The starting design was an antibody Fv that sat against the strands and neighbouring loops of a BEACH-type PH domain, from human lipopolysaccharide-responsive and beige-like anchor protein.

Here is the target: NLAGPVSLSTPAQLVAPSVVVKGTLSVTSSELYFEVDEEDPNFKKIDPKILAYTEGLHGKWLFTEIRSIFSRRYLLQNTALEIFMANRVAVMFNFPDPATVKKVVNYLP

And the starting design: VH: QVQLVQSGAEVKKPGASVKVSCKASGYTFTSYWMNWVRQATGQGLEWMGWMSPRFGLTGYAQKFQGRVTMTRNTSISTAYMELSSLRSEDTAVYYCARQGSKSDPDTWHALIVWGQGTTVTVSS VL: QSVLTQPPSVSAAPGQKVTISCSGSSSINDDSYVYWYQQLPGTAPKLLIYSNDKRPSGIPDRFSGSKSGTSATLGITGLQTGDEADYYCGTSDLIVSNERVFGGGTKLTVL

Backbone model:
Amino acid sequence: NLAGPVSLSTPAQLVAPSVVVKGTLSVTSSELYFEVDEEDPNFKKIDPKILAYTEGLHGKWLFTEIRSIFSRRYLLQNTALEIFMANRVAVMFNFPDPATVKKVVNYLP
Amino acid sequence: QVQLVQSGAEVKKPGASVKVSCKASGYTFTSYWMNWVRQATGQGLEWMGWMSPRFGLTGYAQKFQGRVTMTRNTSISTAYMELSSLRSEDTAVYYCARQGSKSDPDTWHALIVWGQGTTVTVSS
Amino acid sequence: QSVLTQPPSVSAAPGQKVTISCSGSSSINDDSYVYWYQQLPGTAPKLLIYSNDKRPSGIPDRFSGSKSGTSATLGITGLQTGDEADYYCGTSDLIVSNERVFGGGTKLTVL
């Protein structure tokens, strides 16, 4: 049950319909991980019942679940990726700068 | 008060393994990545790897691949580094060091809080 | 071993200025951040500079850092005898190995 070695990790934001939270995105040869920064003041404001339902907004996705990836603008910057999963779920991540997005794309399927 | 307290000194024979612990307090253990760095007597710092407590993700320095395992027990806020097939060259002080904020590009890679160090001596 | 090169030692008198270089053509680039650590005798390392030129809270402004091209520099002004220590530069490689690299260290002697 061990993931392969992590190839890239970067600070990122998870952009969800009702909340934007900061954290770190990690990419392996076969999996994508997002870890929320639980000390982020914006995270601390989130209703605990919402966090329980969403498992704290942390996430793990297999590359085999990914169907498509699109470059997106976020706050008028070309710094986001929207990732569509096999189960009709989409997740959007915003990165610190366009150079970081470019690096991340190189490690995704 | 953020603090990392490591286990005590170890003496080992070549071929054995050692497991060093690093107990964290004063912060949410799963919110920060942990690194391990060693230093042989009179030598410089040598990075061994990092471990993310939330998912147990790891990244090991190439030199230690196959010999090092970094784990954690989140219920007691403790990180572990195990080094196997010990040699005399592994004699060193081993440090745990907490990385910066997961979400801050400026501090993310910095090793901000360090444990006191654990001396491991490998002698026959 | 080190892909970051530092002078093995530097020295200066109290009150003077010293600089410590750190060079690494493969380890210092636009995609890396340089950090500096101070290690006083018998103690664990302590972060002095992060993100090339920024100081953590509690580090006096007589410590400064810079990065240019494939080199970085730690500057220390107003030297004090308590600054006698080993100084290490470090970088992280984010692209392939996700690996941290430290320089070999520089021993500062205050005469």
């Amino acid at each position: 049950n061990l993931a392969g070695p992590v190839s890239l990790s970067t600070p990122a934001q998870l952009v969800a319909p009702s909340v934007v939270v900061k954290g770190t995105l990690s990419v392996t040869s076969s999996e994508l991980y997002f870890e929320v920064d639980e000390e982020d003041p914006n995270f601390k404001k989130i209703d605990p019942k919402i966090l329980a339902y969403t498992e704290g907004l942390h996430g793990k996705w297999l590359f085999t679940e990914i169907r498509s990836i699109f470059s997106r603008r976020y706050l008028l910057q070309n710094t986001a990726l929207e990732i569509f999963m096999a189960n009709r779920v989409a997740v959007m991540f915003n990165f610190p700068d366009p150079a970081t997005v470019k690096k991340v794309v190189n490690y995704l399927p | 008060q953020v603090q990392l307290v490591q286990s005590g000194a170890e003496v080992k024979k070549p071929g054995a393994s050692v497991k060093v612990s690093c107990k964290a307090s004063g912060y949410t253990f799963t919110s920060y990545w942990m690194n391990w760095v060693r230093q042989a007597t009179g030598q410089g710092l040598e990075w061994m790897g990092w471990m993310s407590p939330r998912f147990g993700l790891t990244g090991y320095a190439q030199k230690f691949q196959g010999r090092v395992t970094m784990t954690r027990n989140t219920s007691i806020s403790t990180a572990y580094m195990e080094l196997s097939s010990l040699r005399s060259e592994d004699t060193a002080v081993y440090y745990c060091a907490r990385q910066g904020s997961k979400s801050d590009p400026d501090t993310w890679h910095a090793l901000i809080v360090w444990g006191q160090g654990t001396t491991v001596t490998v002698s026959s | 071993q080190s892909v970051l090169t530092q002078p093995p030692s530097v020295s200066a008198a109290p009150g003077q200025k010293v600089t410590i270089s750190c060079s690494g053509s493969s380890s210092i680039n636009d995609d890396s951040y340089v950090y500096w650590y101070q290690q006083l005798p018998g103690t664990a390392p302590k972060l002095l500079i992060y993100s090339n030129d920024k100081r953590p809270s509690g580090i006096p402004d007589r410590f400064s850092g810079s990065k240019s091209g494939t080199s970085a520099t730690l500057g220390i002004t107003g030297l004090q005898t308590g600054d006698e220590a080993d100084y290490y530069c470090g970088t992280s490689d984010l692209i392939v190995s996700n690996e941290r690299v430290f320089g070999g260290g520089t021993k500062l002697t205050v005469l």

The structures and outcomes you will meet were all computed, by predicting each complex and assessing its interface, and none was measured. Numbering runs sequentially along each chain. Binder residues carry VH or VL, and all others belong to the target.

VH made most of the contacts, largely along an acidic stretch of the target. VH Trp33, VH Ser52 and VH Lys102 converged on Glu35, while VH Ser101 and VH Ser103 hydrogen-bonded to Asp37. VH Arg54 paired with Glu38, and VH Tyr32 met Glu39. Nearby, VH Phe55 lay against Tyr33, Glu35 and His58, and VH Trp108 covered Pro11 and Thr24. VL Asp31 added a salt bridge to Lys103. This design was our first reference, the best design so far, on which a candidate was built and against which it was judged.

## Candidate 1

The binder was altered by isoleucine in place of VH Phe55, lysine in place of VH Ser103 and tryptophan in place of VH Asp104. Its predicted grip loosened greatly.

In CDR-H2, isoleucine kept Tyr33 but lost the ring's packing against Glu35 and His58. In CDR-H3, tryptophan found new surface around Phe95, but the hydrogen bonds to Asp37 and the salt bridge to Glu35 disappeared. The new packing apparently could not repay those losses.

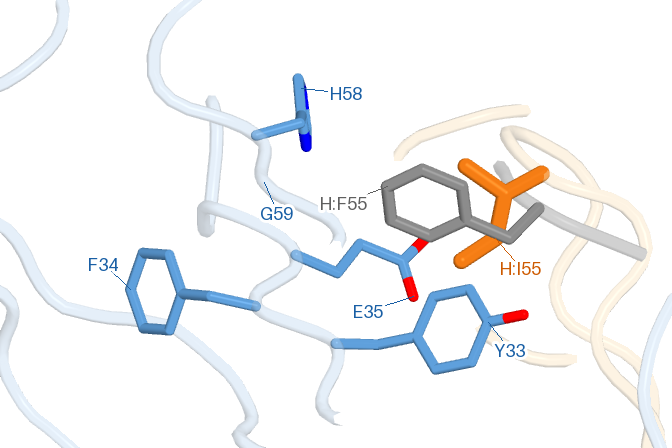
Isoleucine (orange) in place of VH Phe55 (gray), with target Tyr33, Glu35 and His58 (blue). Throughout, dashed lines are the polar contacts of just the one model drawn; the discussion ignores those that don't recur across predictions.

## Candidate 2

With asparagine in place of VH Thr30, histidine in place of VH Tyr32 and isoleucine in place of VL Val96, the target was expected to be bound about as well as by the reference.

Histidine preserved the CDR-H1 hydrogen bond to Glu39 without tyrosine's packing, and asparagine found no lasting partner. Isoleucine, in CDR-L3, settled against Tyr107. Small gains and losses may have cancelled.

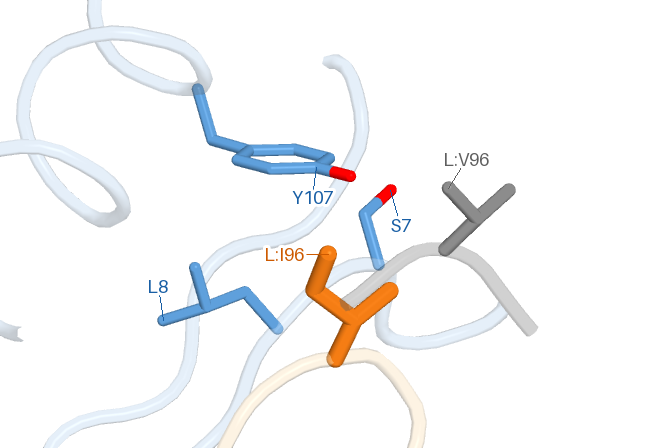
Isoleucine in place of VL Val96 near target Ser7 and Tyr107, with the old binder overlaid on the new pose.

## Candidate 3

Next came isoleucine in place of VH Lys102, aspartate in place of VH Ser103 and tyrosine in place of VL Ile95. The prediction: probable impairment, and a large one.

Isoleucine could not keep lysine's salt bridge to Glu35. Aspartate paired with Lys22 but brought negative charge close to Asp37 and Asp40, so repulsion plausibly contributed. The tyrosine only grazed the target.

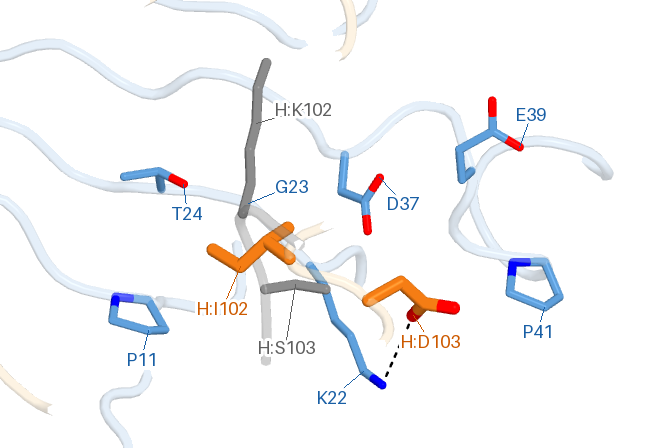
Isoleucine and aspartate in place of VH Lys102 and VH Ser103, with target Lys22, Thr24 and Asp37.

## Candidate 4

Swapped into the reference, arginine in place of VH Thr30, histidine in place of VH Ser103 and tryptophan in place of VL Asp31 hardly altered modelled binding.

Arginine gained a salt bridge to Glu38, while tryptophan gave up the one from CDR-L1 to Lys103. Histidine stayed against Asp37 and hydrogen-bonded to the backbone of Lys22 and Gly23. It looked like an even trade.

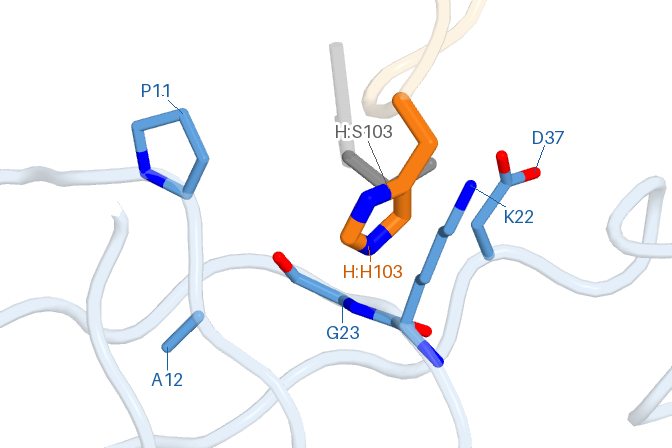
Histidine in place of VH Ser103, with target Lys22, Gly23 and Asp37.

## Candidate 5

Put simply, histidine in place of each of VH Ser52, VH Trp108 and VL Ile95 made this binder stick less tightly in the prediction.

VH His52 still bonded to Glu35, and VL His95 gained a hydrogen bond to Thr100. But the smaller ring of VH His108 let go of Thr24, and VH Trp33 and VH Arg54 lost hydrogen bonds to Glu35 and His58, respectively. Replacing the little serine may have crowded its neighbours.

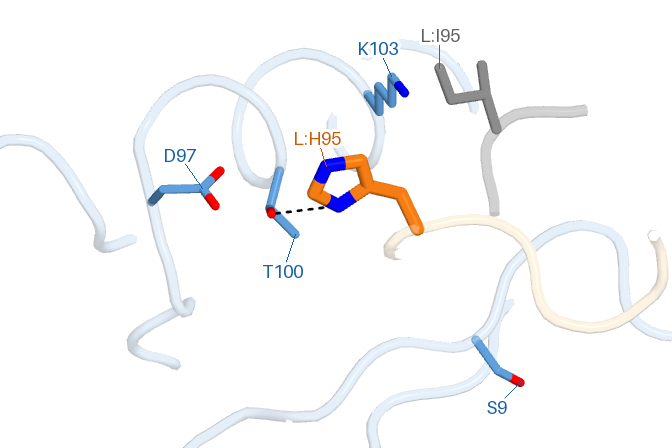
Histidine in place of VL Ile95 near target Thr100 and Lys103, with the old binder overlaid on the new pose.

## Candidate 6

The binder received asparagine in place of VH Trp33, glutamine in place of VH Phe55 and arginine in place of VH Lys102. Its computed grip was thereby loosened.

Arginine maintained the salt bridge to Glu35. Asparagine, however, scarcely reached that residue, and glutamine lost Tyr33 and His58. Exchanging broad aromatic rings for smaller polar groups was the likelier cost.

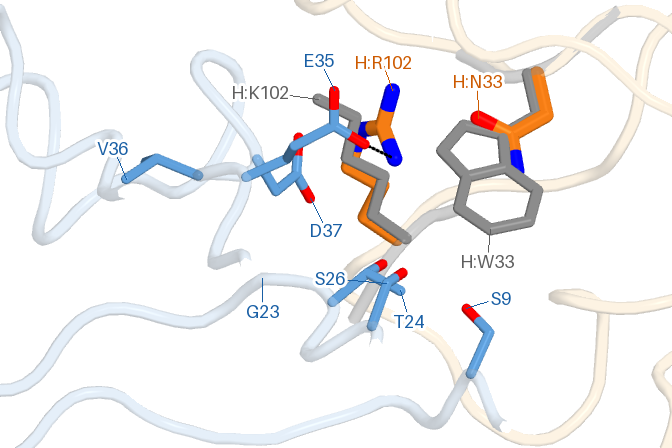
Arginine in place of VH Lys102 and asparagine in place of VH Trp33, with target Ser9, Glu35 and Asp37.

## Candidate 7

With methionine in place of VH Lys102, phenylalanine in place of VH Trp108 and serine in place of VL Val96, the target was predicted to be held about as well as before.

Methionine lay against Gly23 and Asp37, phenylalanine merely brushed Thr24, and the serine's backbone bonded to that of Ser9. Notice that the salt bridge to Glu35 was gone, which suggested that other contacts could stand in for it.

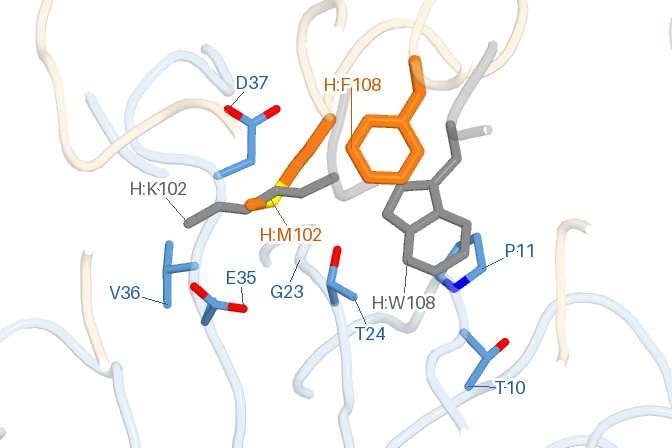
Methionine and phenylalanine in place of VH Lys102 and VH Trp108, with target Pro11, Thr24 and Asp37.

## Candidate 8

Then came proline in place of VH Lys102, phenylalanine in place of VH Trp108 and serine in place of VL Asn98. The computed verdict: probable slight impairment.

Proline kept only Asp37 among lysine's partners, perhaps because its short, rigid ring could not span the same surface. Phenylalanine retained Thr24 but not Pro11, and the serine remained at the margin.

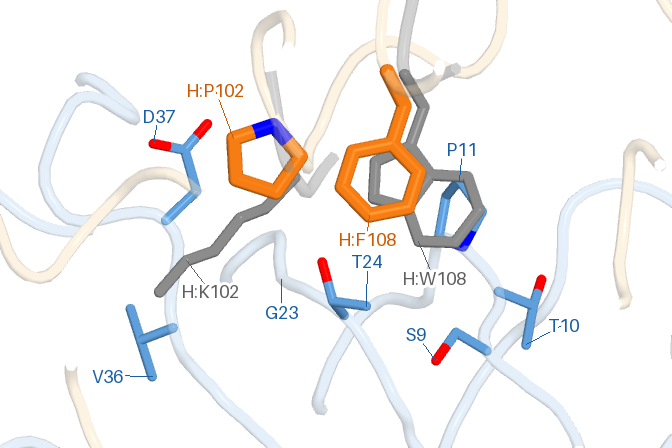
Proline and phenylalanine in place of VH Lys102 and VH Trp108, with target Pro11, Thr24 and Asp37.

## Candidate 9

Introduced together, leucine in place of VH Thr58 and tyrosine in place of both VH Ser103 and VH Pro105 left predicted binding about the same.

Leucine made backbone hydrogen bonds with Ala3 and Val6, and VH Tyr105 covered Pro11 and Pro96 as proline had. VH Tyr103 left Asp37 for the strand around Ala12, a departure that may have offset the added contacts.

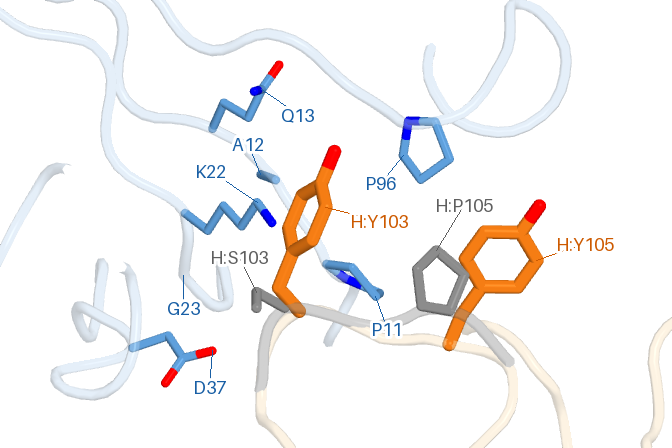
Tyrosines in place of VH Ser103 and VH Pro105, with target Pro11, Lys22 and Pro96.

## Candidate 10

In short, lysine in place of VH Tyr32, histidine in place of VH Ser52 and phenylalanine in place of VH Ser103 were predicted to make the binder stick far less tightly.

The binder could not be placed reliably, so contacts could not explain the result. The serines had bonded to Glu35 and Asp37, and enlarging both at once may have spoiled the fit. The starting design remained the reference.

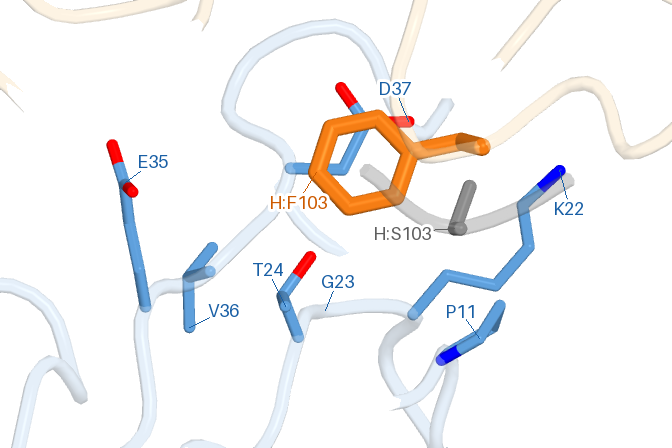
Phenylalanine in place of VH Ser103, with target Lys22, Glu35 and Asp37.

## Candidate 11

The binder was altered by lysine in place of VH Tyr32, tryptophan in place of VH Phe55 and asparagine in place of VL Val96. Its modelled grip tightened slightly.

Lysine turned the hydrogen bond to Glu39 into a salt bridge, a natural match for this acidic loop. Tryptophan kept phenylalanine's partners and extended to Gly59 and Lys60, while asparagine bonded backbone to backbone with Ser7. Any of them could have helped, and all three entered the new reference.

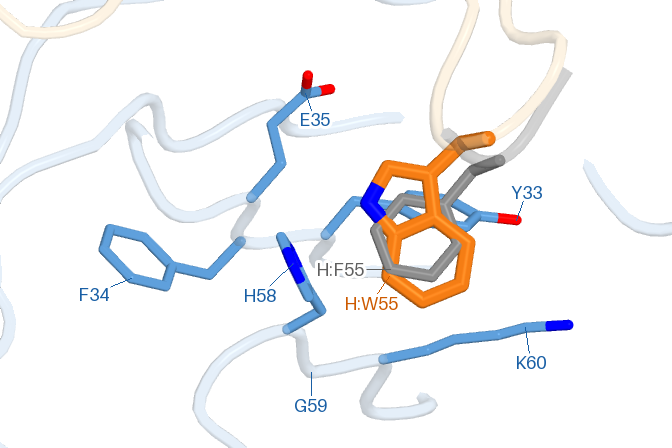
Tryptophan in place of VH Phe55, with target Tyr33, His58, Gly59 and Lys60.

## Candidate 12

With phenylalanine in place of VH Trp55, methionine in place of VH Lys102 and lysine in place of VL Leu94, the target was expected to be bound much as by the new reference.

The smaller ring withdrew from Gly59 and Lys60. Methionine surrendered salt bridges to Glu35 and Glu38 but fitted against Gly23, Thr24 and Glu35. VL Lys94 lost leucine's packing and backbone bond to Ser9, though VL Ile95 took over that bond, possibly compensating. None of these substitutions was kept.

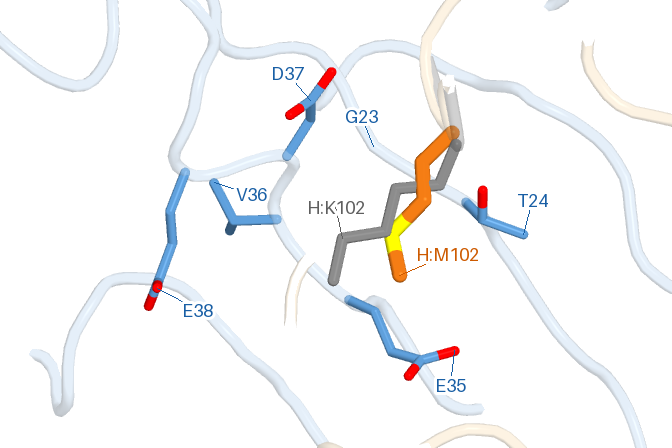
Methionine in place of VH Lys102, with target Gly23, Thr24 and Glu35.

## Candidate 13

Next came tyrosine in place of VH Arg54, arginine in place of VH Ser101 and methionine in place of VH Lys102. The prediction: probable improvement.

Tyrosine stayed against His58, giving up the salt bridge to Glu38. Arginine replaced serine's hydrogen bond to Asp37 with a salt bridge and also lay along Glu39, while methionine covered Gly23, Glu35 and Asp37. The binder lost positive charge overall, so placement seemed to matter more than amount. This candidate became the reference.

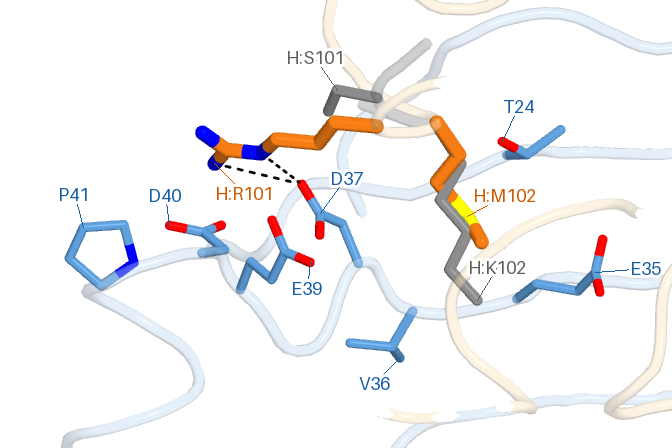
Arginine and methionine in place of VH Ser101 and VH Lys102, with target Glu35, Asp37 and Glu39.

## Candidate 14

Swapped into that reference, arginine in place of VH Tyr54, serine in place of VH Arg101 and arginine in place of VL Asn98 impaired computed binding.

The salt bridge to Glu38 returned, the one to Asp37 reverted to a hydrogen bond, and VL Arg98 reached Val6 and Ser7. Since VH Met102 remained, the previous gain probably owed something to VH Tyr54, VH Arg101 or both, although the VL substitution clouded the comparison.

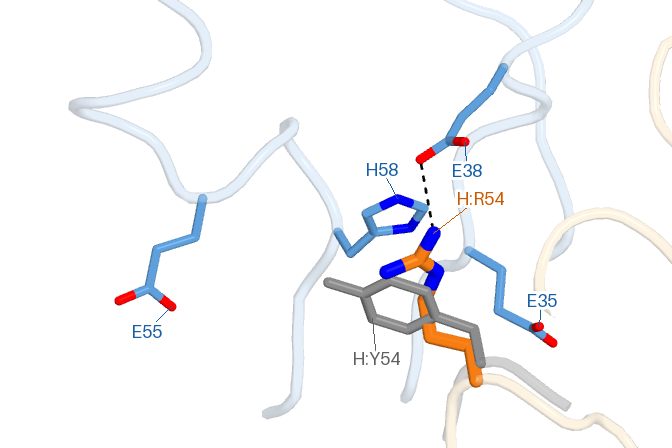
Arginine in place of VH Tyr54, with target Glu35, Glu38 and His58.

## Candidate 15

Put simply, threonine in place of VH Trp33, serine in place of VH Leu57 and histidine in place of VH Trp108 made the modelled binder stick far less tightly.

No trustworthy arrangement emerged, leaving the new contacts unknown. The old side chains had rested on Ser9, Val6, Tyr33 and the patch around Pro11, so stripping hydrophobic bulk from all three VH loops plausibly removed too much support.

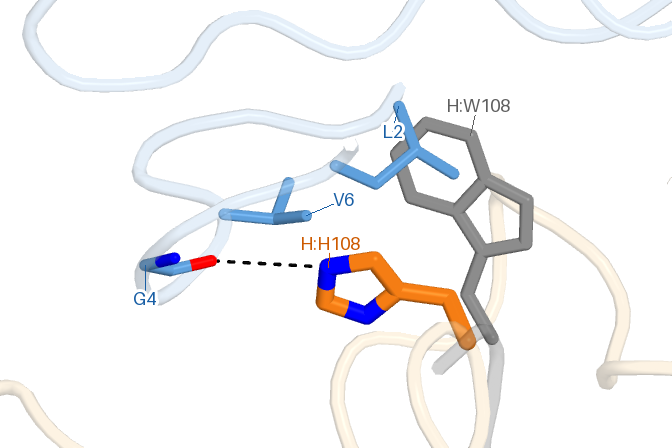
Histidine in place of VH Trp108, with target Leu2, Gly4 and Val6 and the old binder overlaid on the new pose.

## Candidate 16

The binder received phenylalanine in place of both VH Trp55 and VH Trp108, and arginine in place of VH His109. Its predicted grip tightened slightly.

VH Phe55 preserved tryptophan's packing but lost a hydrogen bond to the Phe34 backbone, and VH Phe108 kept Pro11 and Thr24 while releasing Thr10. The long arginine hydrogen-bonded to the Ser9 backbone, where histidine had made no stable contact. That was a plausible source of the gain, though never isolated. All three substitutions were kept.

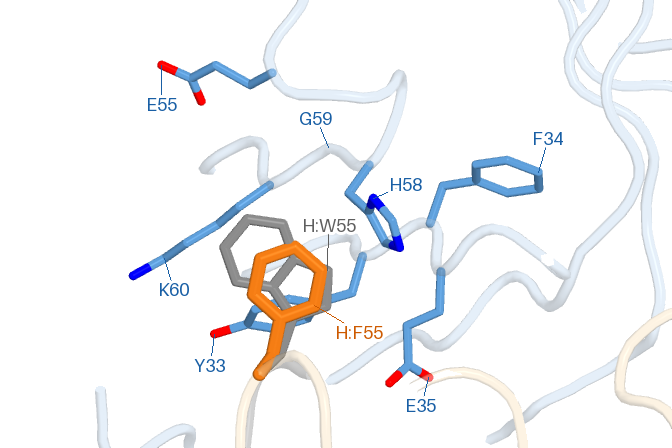
Phenylalanine in place of VH Trp55, with target Tyr33, Phe34, Glu35 and His58.

## What the predictions favored

Candidate 16 was the best overall, with a confidently modelled interface and far better predicted binding than the start: VH: QVQLVQSGAEVKKPGASVKVSCKASGYTFTSKWMNWVRQATGQGLEWMGWMSPYFGLTGYAQKFQGRVTMTRNTSISTAYMELSSLRSEDTAVYYCARQGRMSDPDTFRALIVWGQGTTVTVSS VL: QSVLTQPPSVSAAPGQKVTISCSGSSSINDDSYVYWYQQLPGTAPKLLIYSNDKRPSGIPDRFSGSKSGTSATLGITGLQTGDEADYYCGTSDLINSNERVFGGGTKLTVL

It differed from the starting design by VH Lys32, VH Tyr54, VH Arg101, VH Met102, VH Phe108, VH Arg109 and VL Asn96.

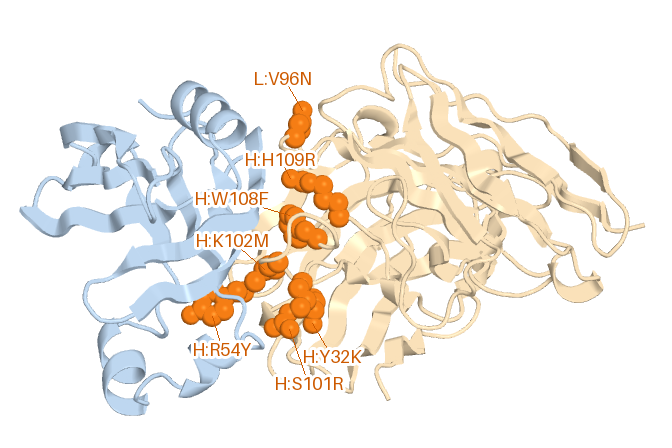
The whole final complex, with the target pale blue, the binder pale orange and side chains that differ from the start as orange spheres.

So what did this target want? Substitutions always came in groups, so each preference is an inference. The predictions favored well-placed positive charge along the acidic loop, with VH Lys32 at Glu39 and VH Arg101 at Asp37. Around Glu35, they favored keeping VH Trp33 and the small VH Ser52, while the long, neutral VH Met102 served without a salt bridge.

They also favored aromatic packing: VH Tyr54 against His58, and either phenylalanine or tryptophan at VH position 55, over Tyr33 and His58, and at VH position 108, over Pro11 and Thr24. VH Trp50, VH Leu57 and VH Pro105 supplied further hydrophobic contact, and VH Arg109 and CDR-L3 added hydrogen bonds to the target backbone at Ser9 and Val6.

The predictions counselled against negative charge beside Asp37, histidine at VH position 52, and non-aromatic residues at VH positions 33 and 55. At VH position 103, histidine and tyrosine were tolerated, but lysine, aspartate and phenylalanine each appeared in a candidate predicted to bind far worse, leaving serine, hydrogen-bonded to Asp37, as the best-supported choice.